Engineer: What is the starting design, and how does it sit on the target?

Analyst: It is a nanobody against a bacterial DUF1841 family protein.

Target sequence: MKKYDPHTAPVPEDWNLLDEAERIELIKRYHKKARVKLPNATLHAGIHTGVENQIAMGDETPVARTIERLLDEGLDRHDALHAVGAALAHHIHAIMANPETAPGEDAYYQELEALTARKWRES

Starting nanobody: QVQLVESGGGLVQAGGSLRLSCAASGFKSPLDVLYWYRQAPGKEREWVAAINLLVGIKEYADSVKGRFTISRDNAKNTVYLQMNSLKPEDTAVYYCYVNRNGRYWGQGTQVTVSA

Co-folded model of the target and the binder:
């Protein structure tokens, strides 16, 4: 896989052959070419990578179907990735604030189920 | 499978520096967080610093803010704890820790800070 475009889902087999550093670098290159100025380009690419990894896992997580639902509701794929990415970042911070608590995915998945295109546009 | 291997501990004078390493493999979830804990003799383990392994979001205990820096090297699957301005109170066994489908502790590395 030579190029990443957030508007088109990677083929899972191609995505899965990349290591994490390669995935992050591809995403950073996209945002650089798109002239997106980011306060922390590596952190932003990490969040994109996390979301794309979960999509490539198929039905092991609800992320792929959440993306499909947000597309049906009118977001483009890049905006849908950002909506899921915001939920992911929120739950990473919550886990880190409570290091004695076993990290559970239930709260993260519940926030994904509550996402809508309307709420994302109003936020 | 999750594997955690610490290294880099030793004896250092107060005001000195050490860098600890934790080789940390087997993590695939974007929610995975690696913690450094420490335990001084006769005390309970206490949290020191944390980093999300994919995204790189970092947090520190108040007692080490400004002196310790956590970082990761994605290519080497290694997390570092850079410890500067060390004090005798920092003397402890330092552990890396992950809580994912069970609680996984490294074996620990001794840090001793002499006055």
């Amino acid at each position: 896989m030579k190029k990443y475009d957030p508007h088109t889902a990677p083929v899972p087999e191609d995505w899965n052959l990349l290591d994490e550093a390669e995935r992050i670098e591809l995403i950073k290159r996209y945002h650089k070419k798109a002239r997106v100025k980011l306060p922390n380009a590596t952190l932003h690419a990490g969040i994109h990578t996390g979301v794309e990894n979960q999509i490539a896992m198929g039905d092991e997580t609800p992320v792929a179907r959440t993306i499909e639902r947000l597309l049906d509701e009118g977001l483009d794929r890049h905006d849908a990735l950002h909506a899921v990415g915001a939920a992911l970042a929120h739950h990473i911070h919550a886990i880190m604030a409570n290091p004695e608590t076993a990290p559970g995915e239930d709260a993260y998945y519940q926030e994904l189920e509550a996402l809508t295109a309307r709420k994302w546009r109003e936020s | 499978q999750v594997q955690l291997v610490e290294s880099g501990g030793g004896l250092v004078q107060a005001g000195g520096s050490l860098r600890l390493s934790c080789a940390a493999s087997g993590f695939k979830s974007p929610l995975d967080v690696l913690y450094w804990y420490r335990q001084a003799p006769g005390k309970e383990r206490e949290w020191v610093a944390a980093i999300n392994l994919l995204v790189g979001i970092k947090e520190y205990a108040d007692s080490v803010k400004g002196r310790f820096t956590i970082s990761r090297d994605n290519a080497k699957n290694t997390v570092y704890l850079q410890m500067n301005s060390l004090k005798p109170e920092d003397t402890a066994v330092y552990y890396c820790y992950v809580n994912r489908n069970g609680r996984y502790w490294g074996q620990g590395t001794q840090v001793t800070v002499s006055a």

Numbering runs sequentially along each chain, without an antibody scheme. All structures and binding outcomes here are computed, and none has been measured. The binder's CDR1 and CDR2 lie against a largely hydrophobic helical surface that includes the target's L43, I47, L88, I92, I95 and M96. In CDR3, the binder's N99 meets the target's A102 in the adjoining loop.

Engineer: The binder's L54, in CDR2, packs against the target's E20 and T49. What does L54K do?

Analyst: It is predicted to strengthen binding and becomes the best design so far. The lysine only grazes the target's E20 and G46. The binder's P30 loses the target's L88, but A50 gains its M96, and Y97 gains packing and a backbone hydrogen bond at its P99. Lysine may suit the acidic neighborhood, though no salt bridge appears.

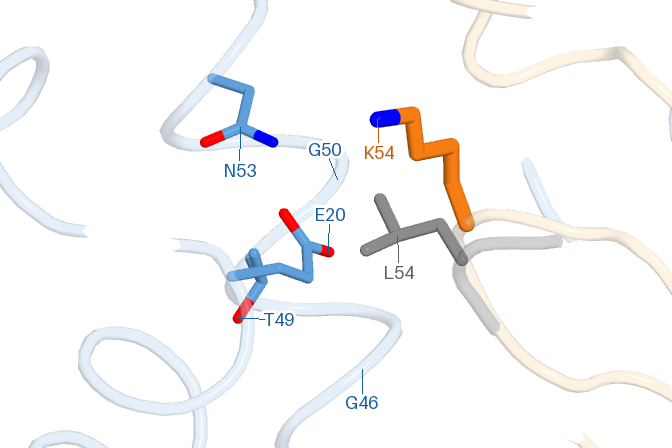
L54K near the target's E20, G46 and T49, with the old side chain gray, the new one orange and target residues blue. The close-ups each come from a single predicted structure, whose polar contacts are dashed; the description keeps to bonds found in a majority of the models.

Engineer: Building on that, what about A50L with N99H? A50 touches the target's M96, while N99, in CDR3, hydrogen-bonds to the target's backbone at P99 and E100 and packs on its A102.

Analyst: The pair ranks far worse. Leucine still meets the target's M96, but histidine barely reaches the loop, and the pose shifts. Losing asparagine's hydrogen bonds and adding bulk at 50 could both contribute.

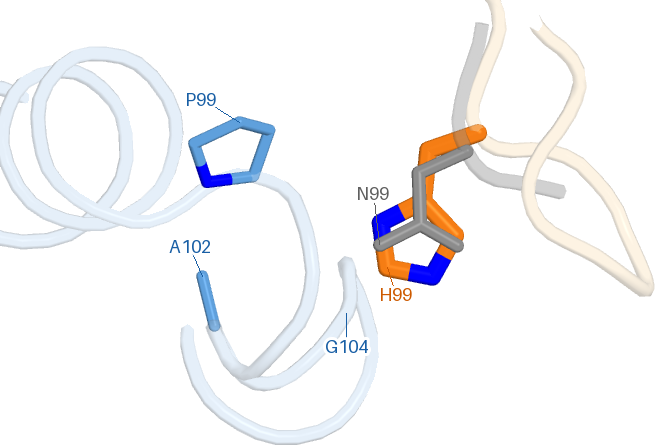
N99H with the target's P99, A102 and G104.

Engineer: And N99D with R100G? Besides N99's backbone bonds, this changes R100, which forms a salt bridge with the target's E105.

Analyst: Binding is predicted to weaken sharply, and no reliable pose emerges. Aspartate lacks asparagine's side-chain hydrogen-bond donor, and glycine removes a positive charge. Either could be costly beside an acidic loop.

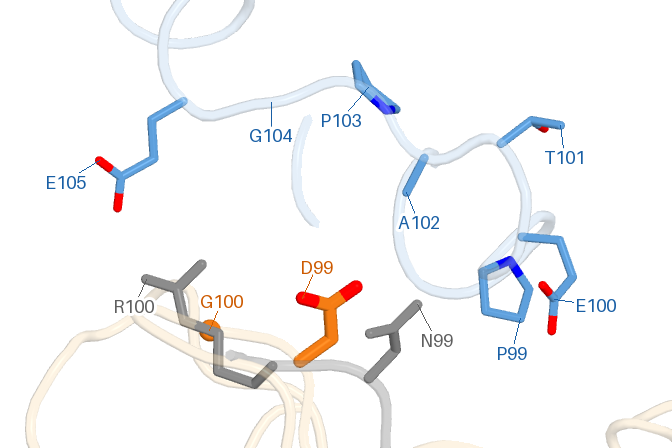
N99D and R100G beside the target's P99 through E105.

Engineer: In CDR1, P30 rests on the target's Q54. Y35 hydrogen-bonds to the target's I95 backbone and packs against its M96 and P99. How do P30D and Y35Q fare?

Analyst: They are computed to be strongly unfavorable, leaving the binder's placement uncertain. Removing tyrosine's ring or adding a charge near the hydrophobic surface might be responsible.

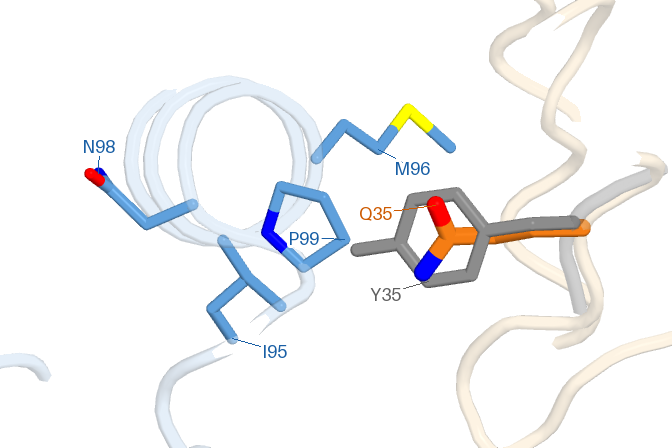
Y35Q with the target's I95, M96 and P99.

Engineer: Suppose Y35H changes that same tyrosine, and K54P replaces the lysine that skims the target's E20 and G46.

Analyst: That design ranks worse. Histidine keeps the target's P99 but loses its M96 and the bond to its I95, perhaps because it is too short. Proline barely reaches the target's E20, and its share of the loss is unclear.

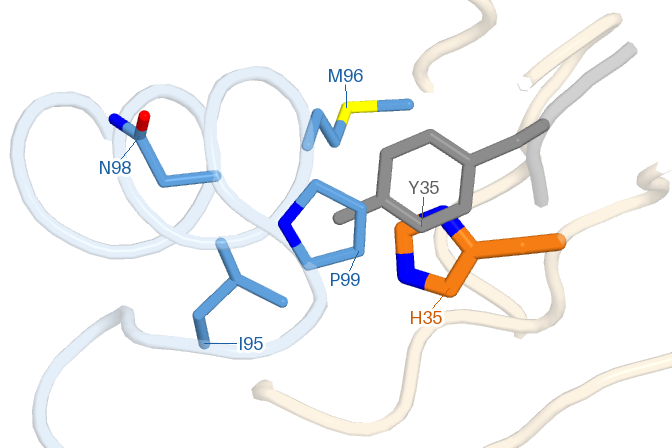
Y35H near the target's I95, M96 and P99.

Engineer: N52, in CDR2, packs against the target's I92. What happens with N52Y alone?

Analyst: It is predicted to destabilize the complex greatly. No pose is trustworthy, but a likely explanation is too little room for an aromatic ring against this helix.

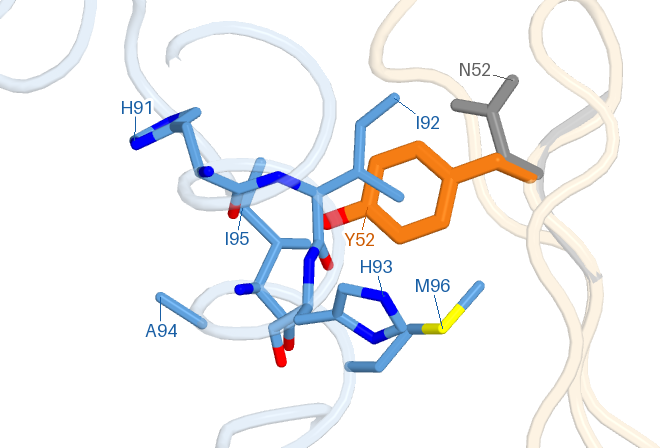
N52Y beside the target's H91 through M96.

Engineer: How about I57W with R100N? I57, in CDR2, lies against the target's A89, I92, H93 and M96, and R100 pairs with its E105.

Analyst: This design is predicted to bind far worse and finds no dependable pose. Tryptophan may overfill isoleucine's site, while asparagine cannot form a salt bridge. The two effects cannot be separated here.

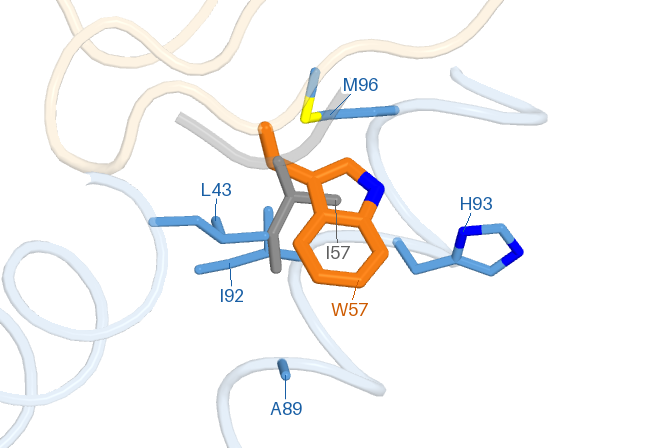
I57W with the target's L43, A89, I92, H93 and M96.

Engineer: L31, in CDR1, contacts the target's H91, I95, E105 and Y108, and A50 contacts its M96. What do L31I and A50D give?

Analyst: A design that ranks worse and sits differently. Isoleucine makes no lasting contact, and the aspartate ends up near the target's E73, a like charge. Altered branching at 31 or a charge facing methionine may disfavor the earlier pose.

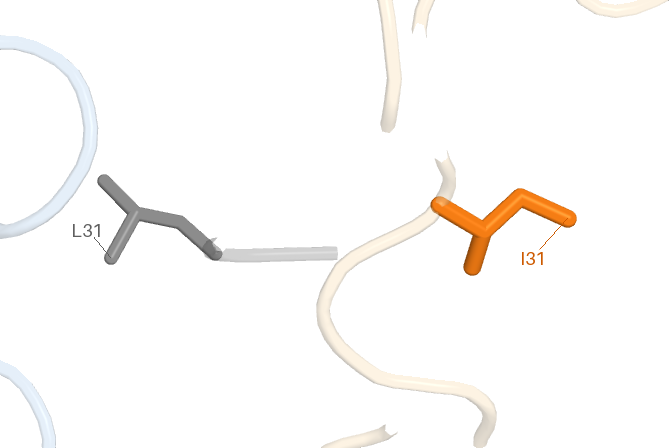
L31I, with no target residue near enough to be drawn.

Engineer: What if R100I alone replaces the arginine paired with the target's E105?

Analyst: Predicted binding weakens greatly, with no convincing pose. This isolates the arginine and suggests its charge matters. Glycine, asparagine and isoleucine all lack it, and all occur in designs that rank far worse.

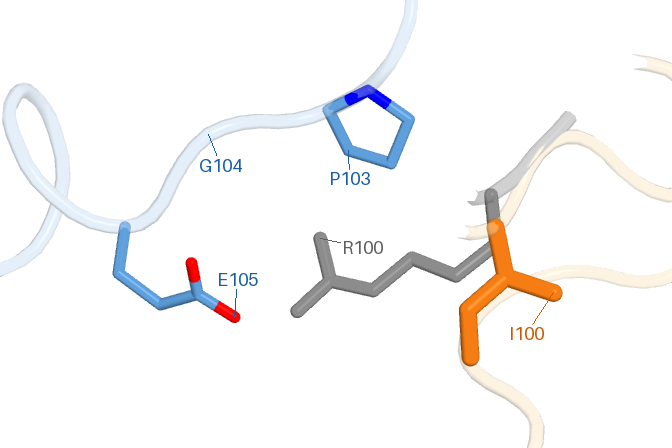
R100I near the target's P103, G104 and E105.

Engineer: Take L31A with V33L, both in CDR1. L31 reaches the target's H91, I95, E105 and Y108, and V33 touches its M96.

Analyst: Together they are computed to be highly unfavorable, and the pose is unresolved. Alanine may leave a gap while leucine crowds its neighbors, so staying hydrophobic seems insufficient.

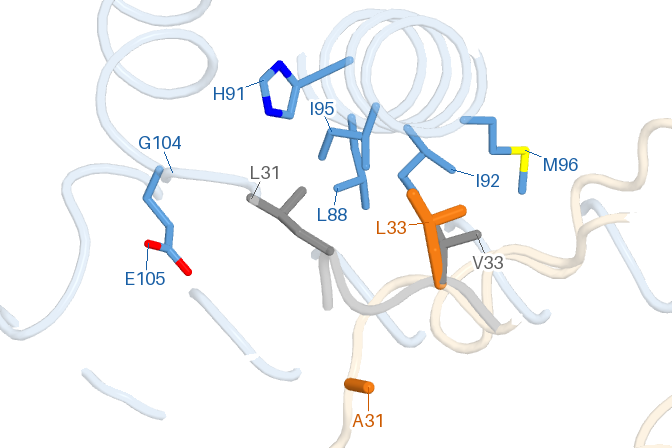
L31A and V33L with the target's H91, I92, I95, M96 and E105.

Engineer: What about Y35K by itself, at the tyrosine that bonds to the target's I95 backbone and covers its M96 and P99?

Analyst: It ranks far worse, with no credible placement. Lysine can donate hydrogen bonds but offers no flat packing surface. Along with the glutamine and histidine designs, this suggests the site needs both tyrosine's ring and its hydroxyl's reach.

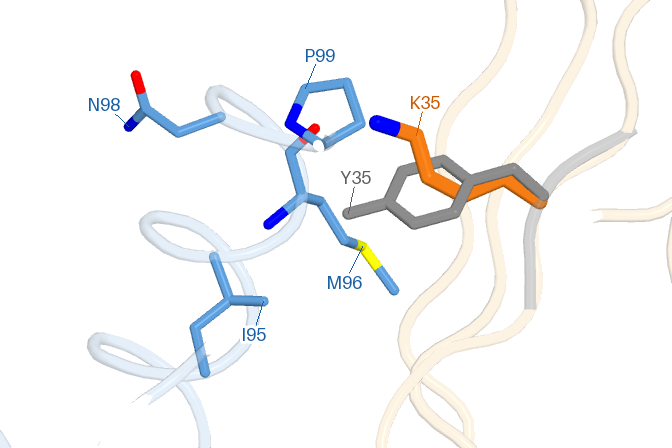
Y35K beside the target's I95, M96 and P99.

Engineer: And N99H alone, replacing the asparagine that holds the target's P99, E100 and A102?

Analyst: It is predicted to weaken binding. Histidine only brushes the target's P99 and E100, and the binder's Y97 also loses its hold on that proline. The small amide probably fits the backbone better. The loss is milder than with A50L included, suggesting that the leucine adds its own cost.

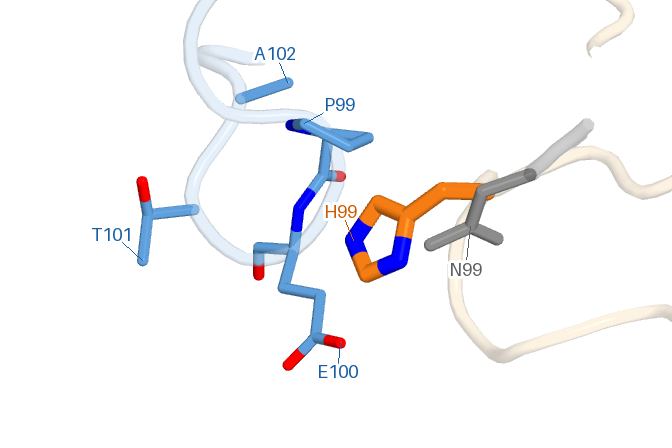
N99H with the target's P99, E100, T101 and A102.

Engineer: P30 touches the target's Q54, and A50 its M96. How does P30H with A50M turn out?

Analyst: The complex is predicted to be much less stable, and the binder has no settled position. Both side chains grow, so crowding is plausible at either site.

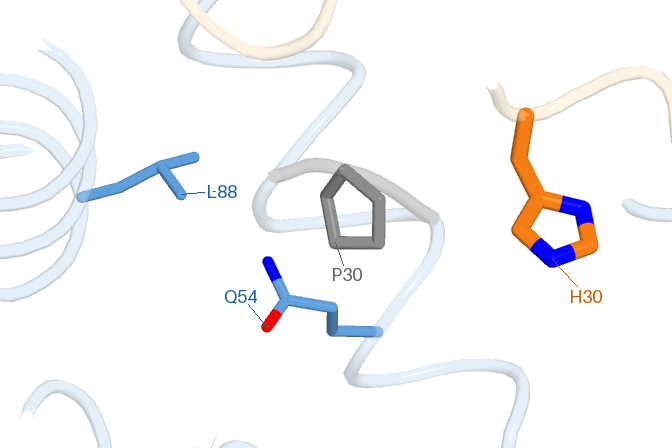
P30H near the target's Q54 and L88.

Engineer: Consider I57V with K58L in CDR2. I57 packs on the target's A89, I92, H93 and M96, while K58 just grazes that methionine.

Analyst: They rank far worse, without a reliable pose. Valine may underfill the site, but the contacts do not explain so large a loss, and K58L could contribute.

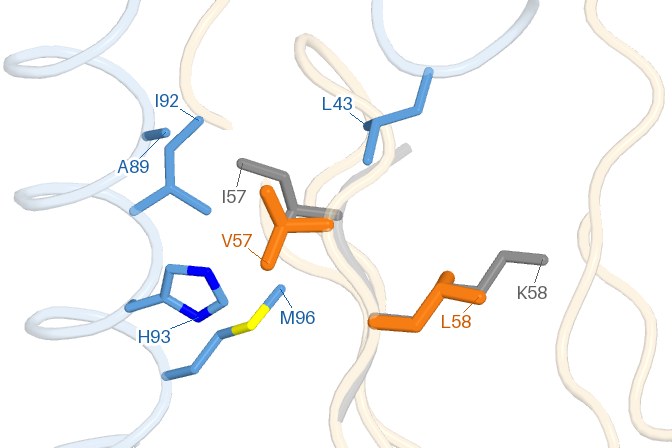
I57V and K58L with the target's L43, A89, I92, H93 and M96.

Engineer: Y97, in CDR3, packs against the target's P99 and hydrogen-bonds to its backbone. What does Y97E do?

Analyst: It is predicted to bind much worse. Glutamate makes no sustained contact, and the binder's N99 loses the target's E100 and A102. The ring probably helps seat CDR3, and a negative charge may be unwelcome near the acidic loop.

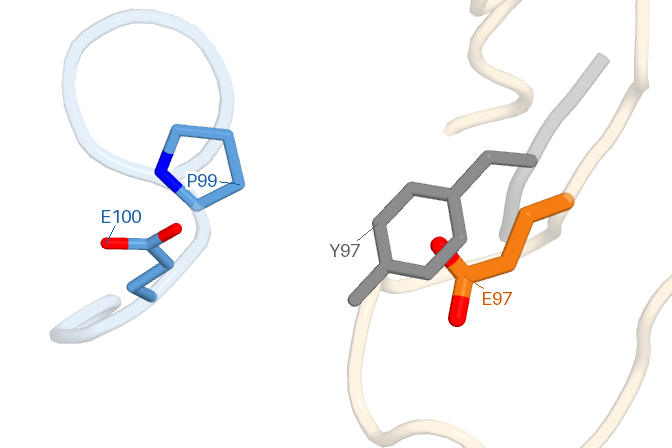
Y97E beside the target's P99 and E100.

Engineer: What about N52S with R103K? N52 meets the target's I92, and R103, in CDR3, makes a salt bridge and a backbone hydrogen bond with its E100.

Analyst: The pair is predicted to stabilize the complex and becomes the best design so far. Serine still contacts the target's I92. Lysine packs against its E100 and keeps the salt bridge, though not the backbone bond. A smaller residue at 52 may fit more easily, consistent with tyrosine's result, but neither substitution can be credited alone.

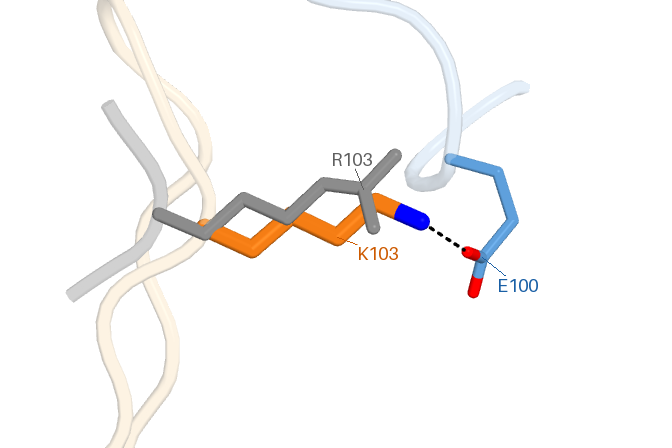
R103K with the target's E100.

Engineer: From there, what of L31R with Y97N? L31 now packs on the target's I95, E105 and Y108, and Y97 still holds its P99.

Analyst: Binding is predicted to weaken substantially. Arginine hydrogen-bonds to the target's H91 and P103 backbone, but asparagine makes no stable contact. The binder's S29 loses its bond to the target's E105, and N99 its bond to the target's P99. The new bonds apparently cannot offset these losses.

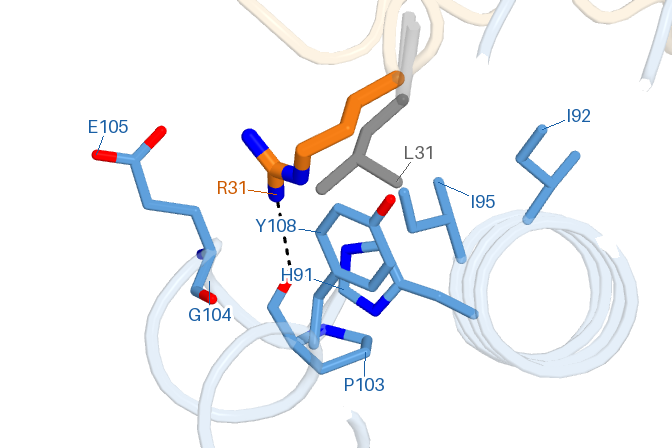
L31R with the target's H91, I95, P103, E105 and Y108.

Engineer: That S29, in CDR1, hydrogen-bonds to the target's E105 in the best design so far. How does S29I fare?

Analyst: It ranks far worse. Isoleucine packs against the glutamate but cannot hydrogen-bond through its side chain, so it probably shields a charge without satisfying it.

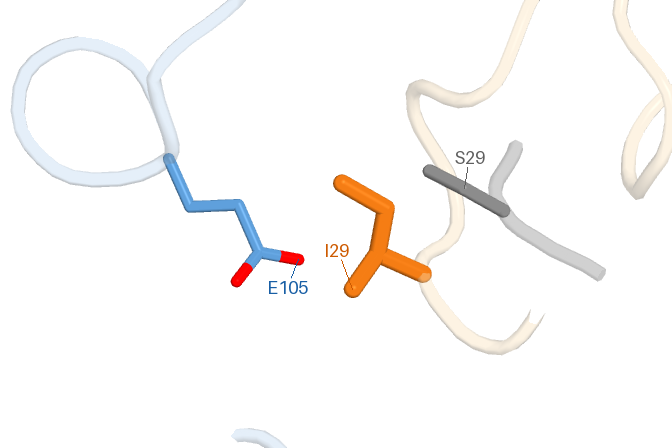
S29I beside the target's E105.

Engineer: And P30V with K58T? P30 rests on the target's Q54, and K58 now has no consistent contact.

Analyst: These are computed to be favorable, and both are kept. Valine touches the target's L88 as well as its Q54, while threonine skims its M96. The added hydrophobic contact may help, although neither substitution is isolated.

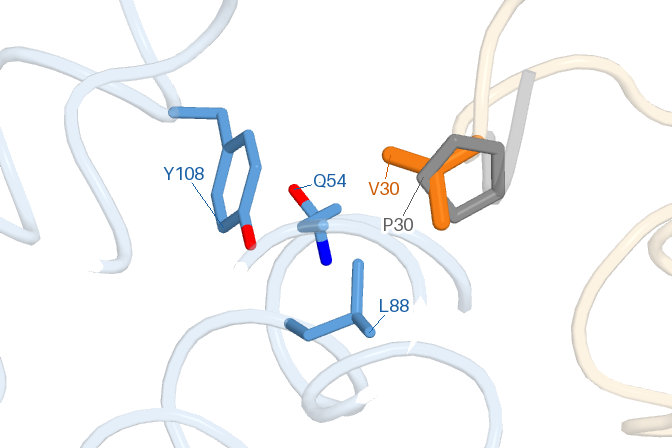
P30V with the target's Q54, L88 and Y108.

Engineer: Which design is best overall?

Analyst: This last one, carrying P30V, N52S, L54K, K58T and R103K. It ranks far better than the start, and its interface is predicted with confidence.

Final nanobody: QVQLVESGGGLVQAGGSLRLSCAASGFKSVLDVLYWYRQAPGKEREWVAAISLKVGITEYADSVKGRFTISRDNAKNTVYLQMNSLKPEDTAVYYCYVNRNGKYWGQGTQVTVSA

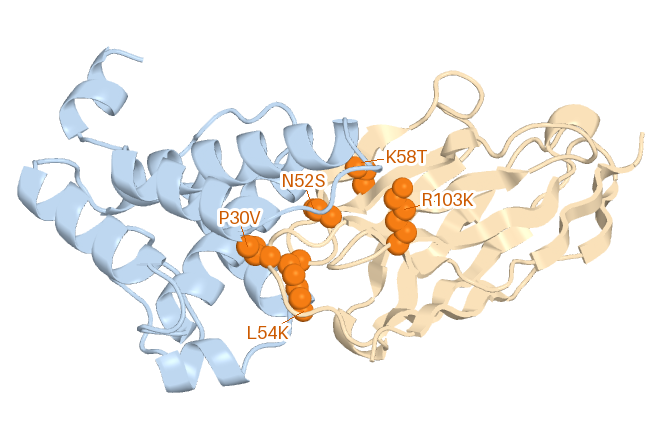
The whole final complex, with the target pale blue, the binder pale orange and side chains that differ from the start as orange spheres.

Engineer: So what does this target want from a binder?

Analyst: The predictions favor closely fitted hydrophobic side chains over the target's helices, supplied by the binder's V30, L31, V33, A50, V55 and I57, with a small residue at 52. They favor tyrosines at 35 and 97, which both pack on the target's P99 and hydrogen-bond to its backbone, and asparagine at 99 to engage the same loop.

Around that core, the target's glutamates call for polar or positive partners. The binder's S29 pairs with the target's E105, K103 with its E100, and framework R72 and N74 with its E20. Lysine is favored over leucine at 54. Arginine at 100 is worth keeping, although its salt bridge is not among the final contacts.

The predictions argue against bulk at 52, replacing either tyrosine, and putting hydrophobic residues at 29 or 100. Enlarging 50 or resizing 31 or 57 also looks risky, though that evidence comes only from paired substitutions.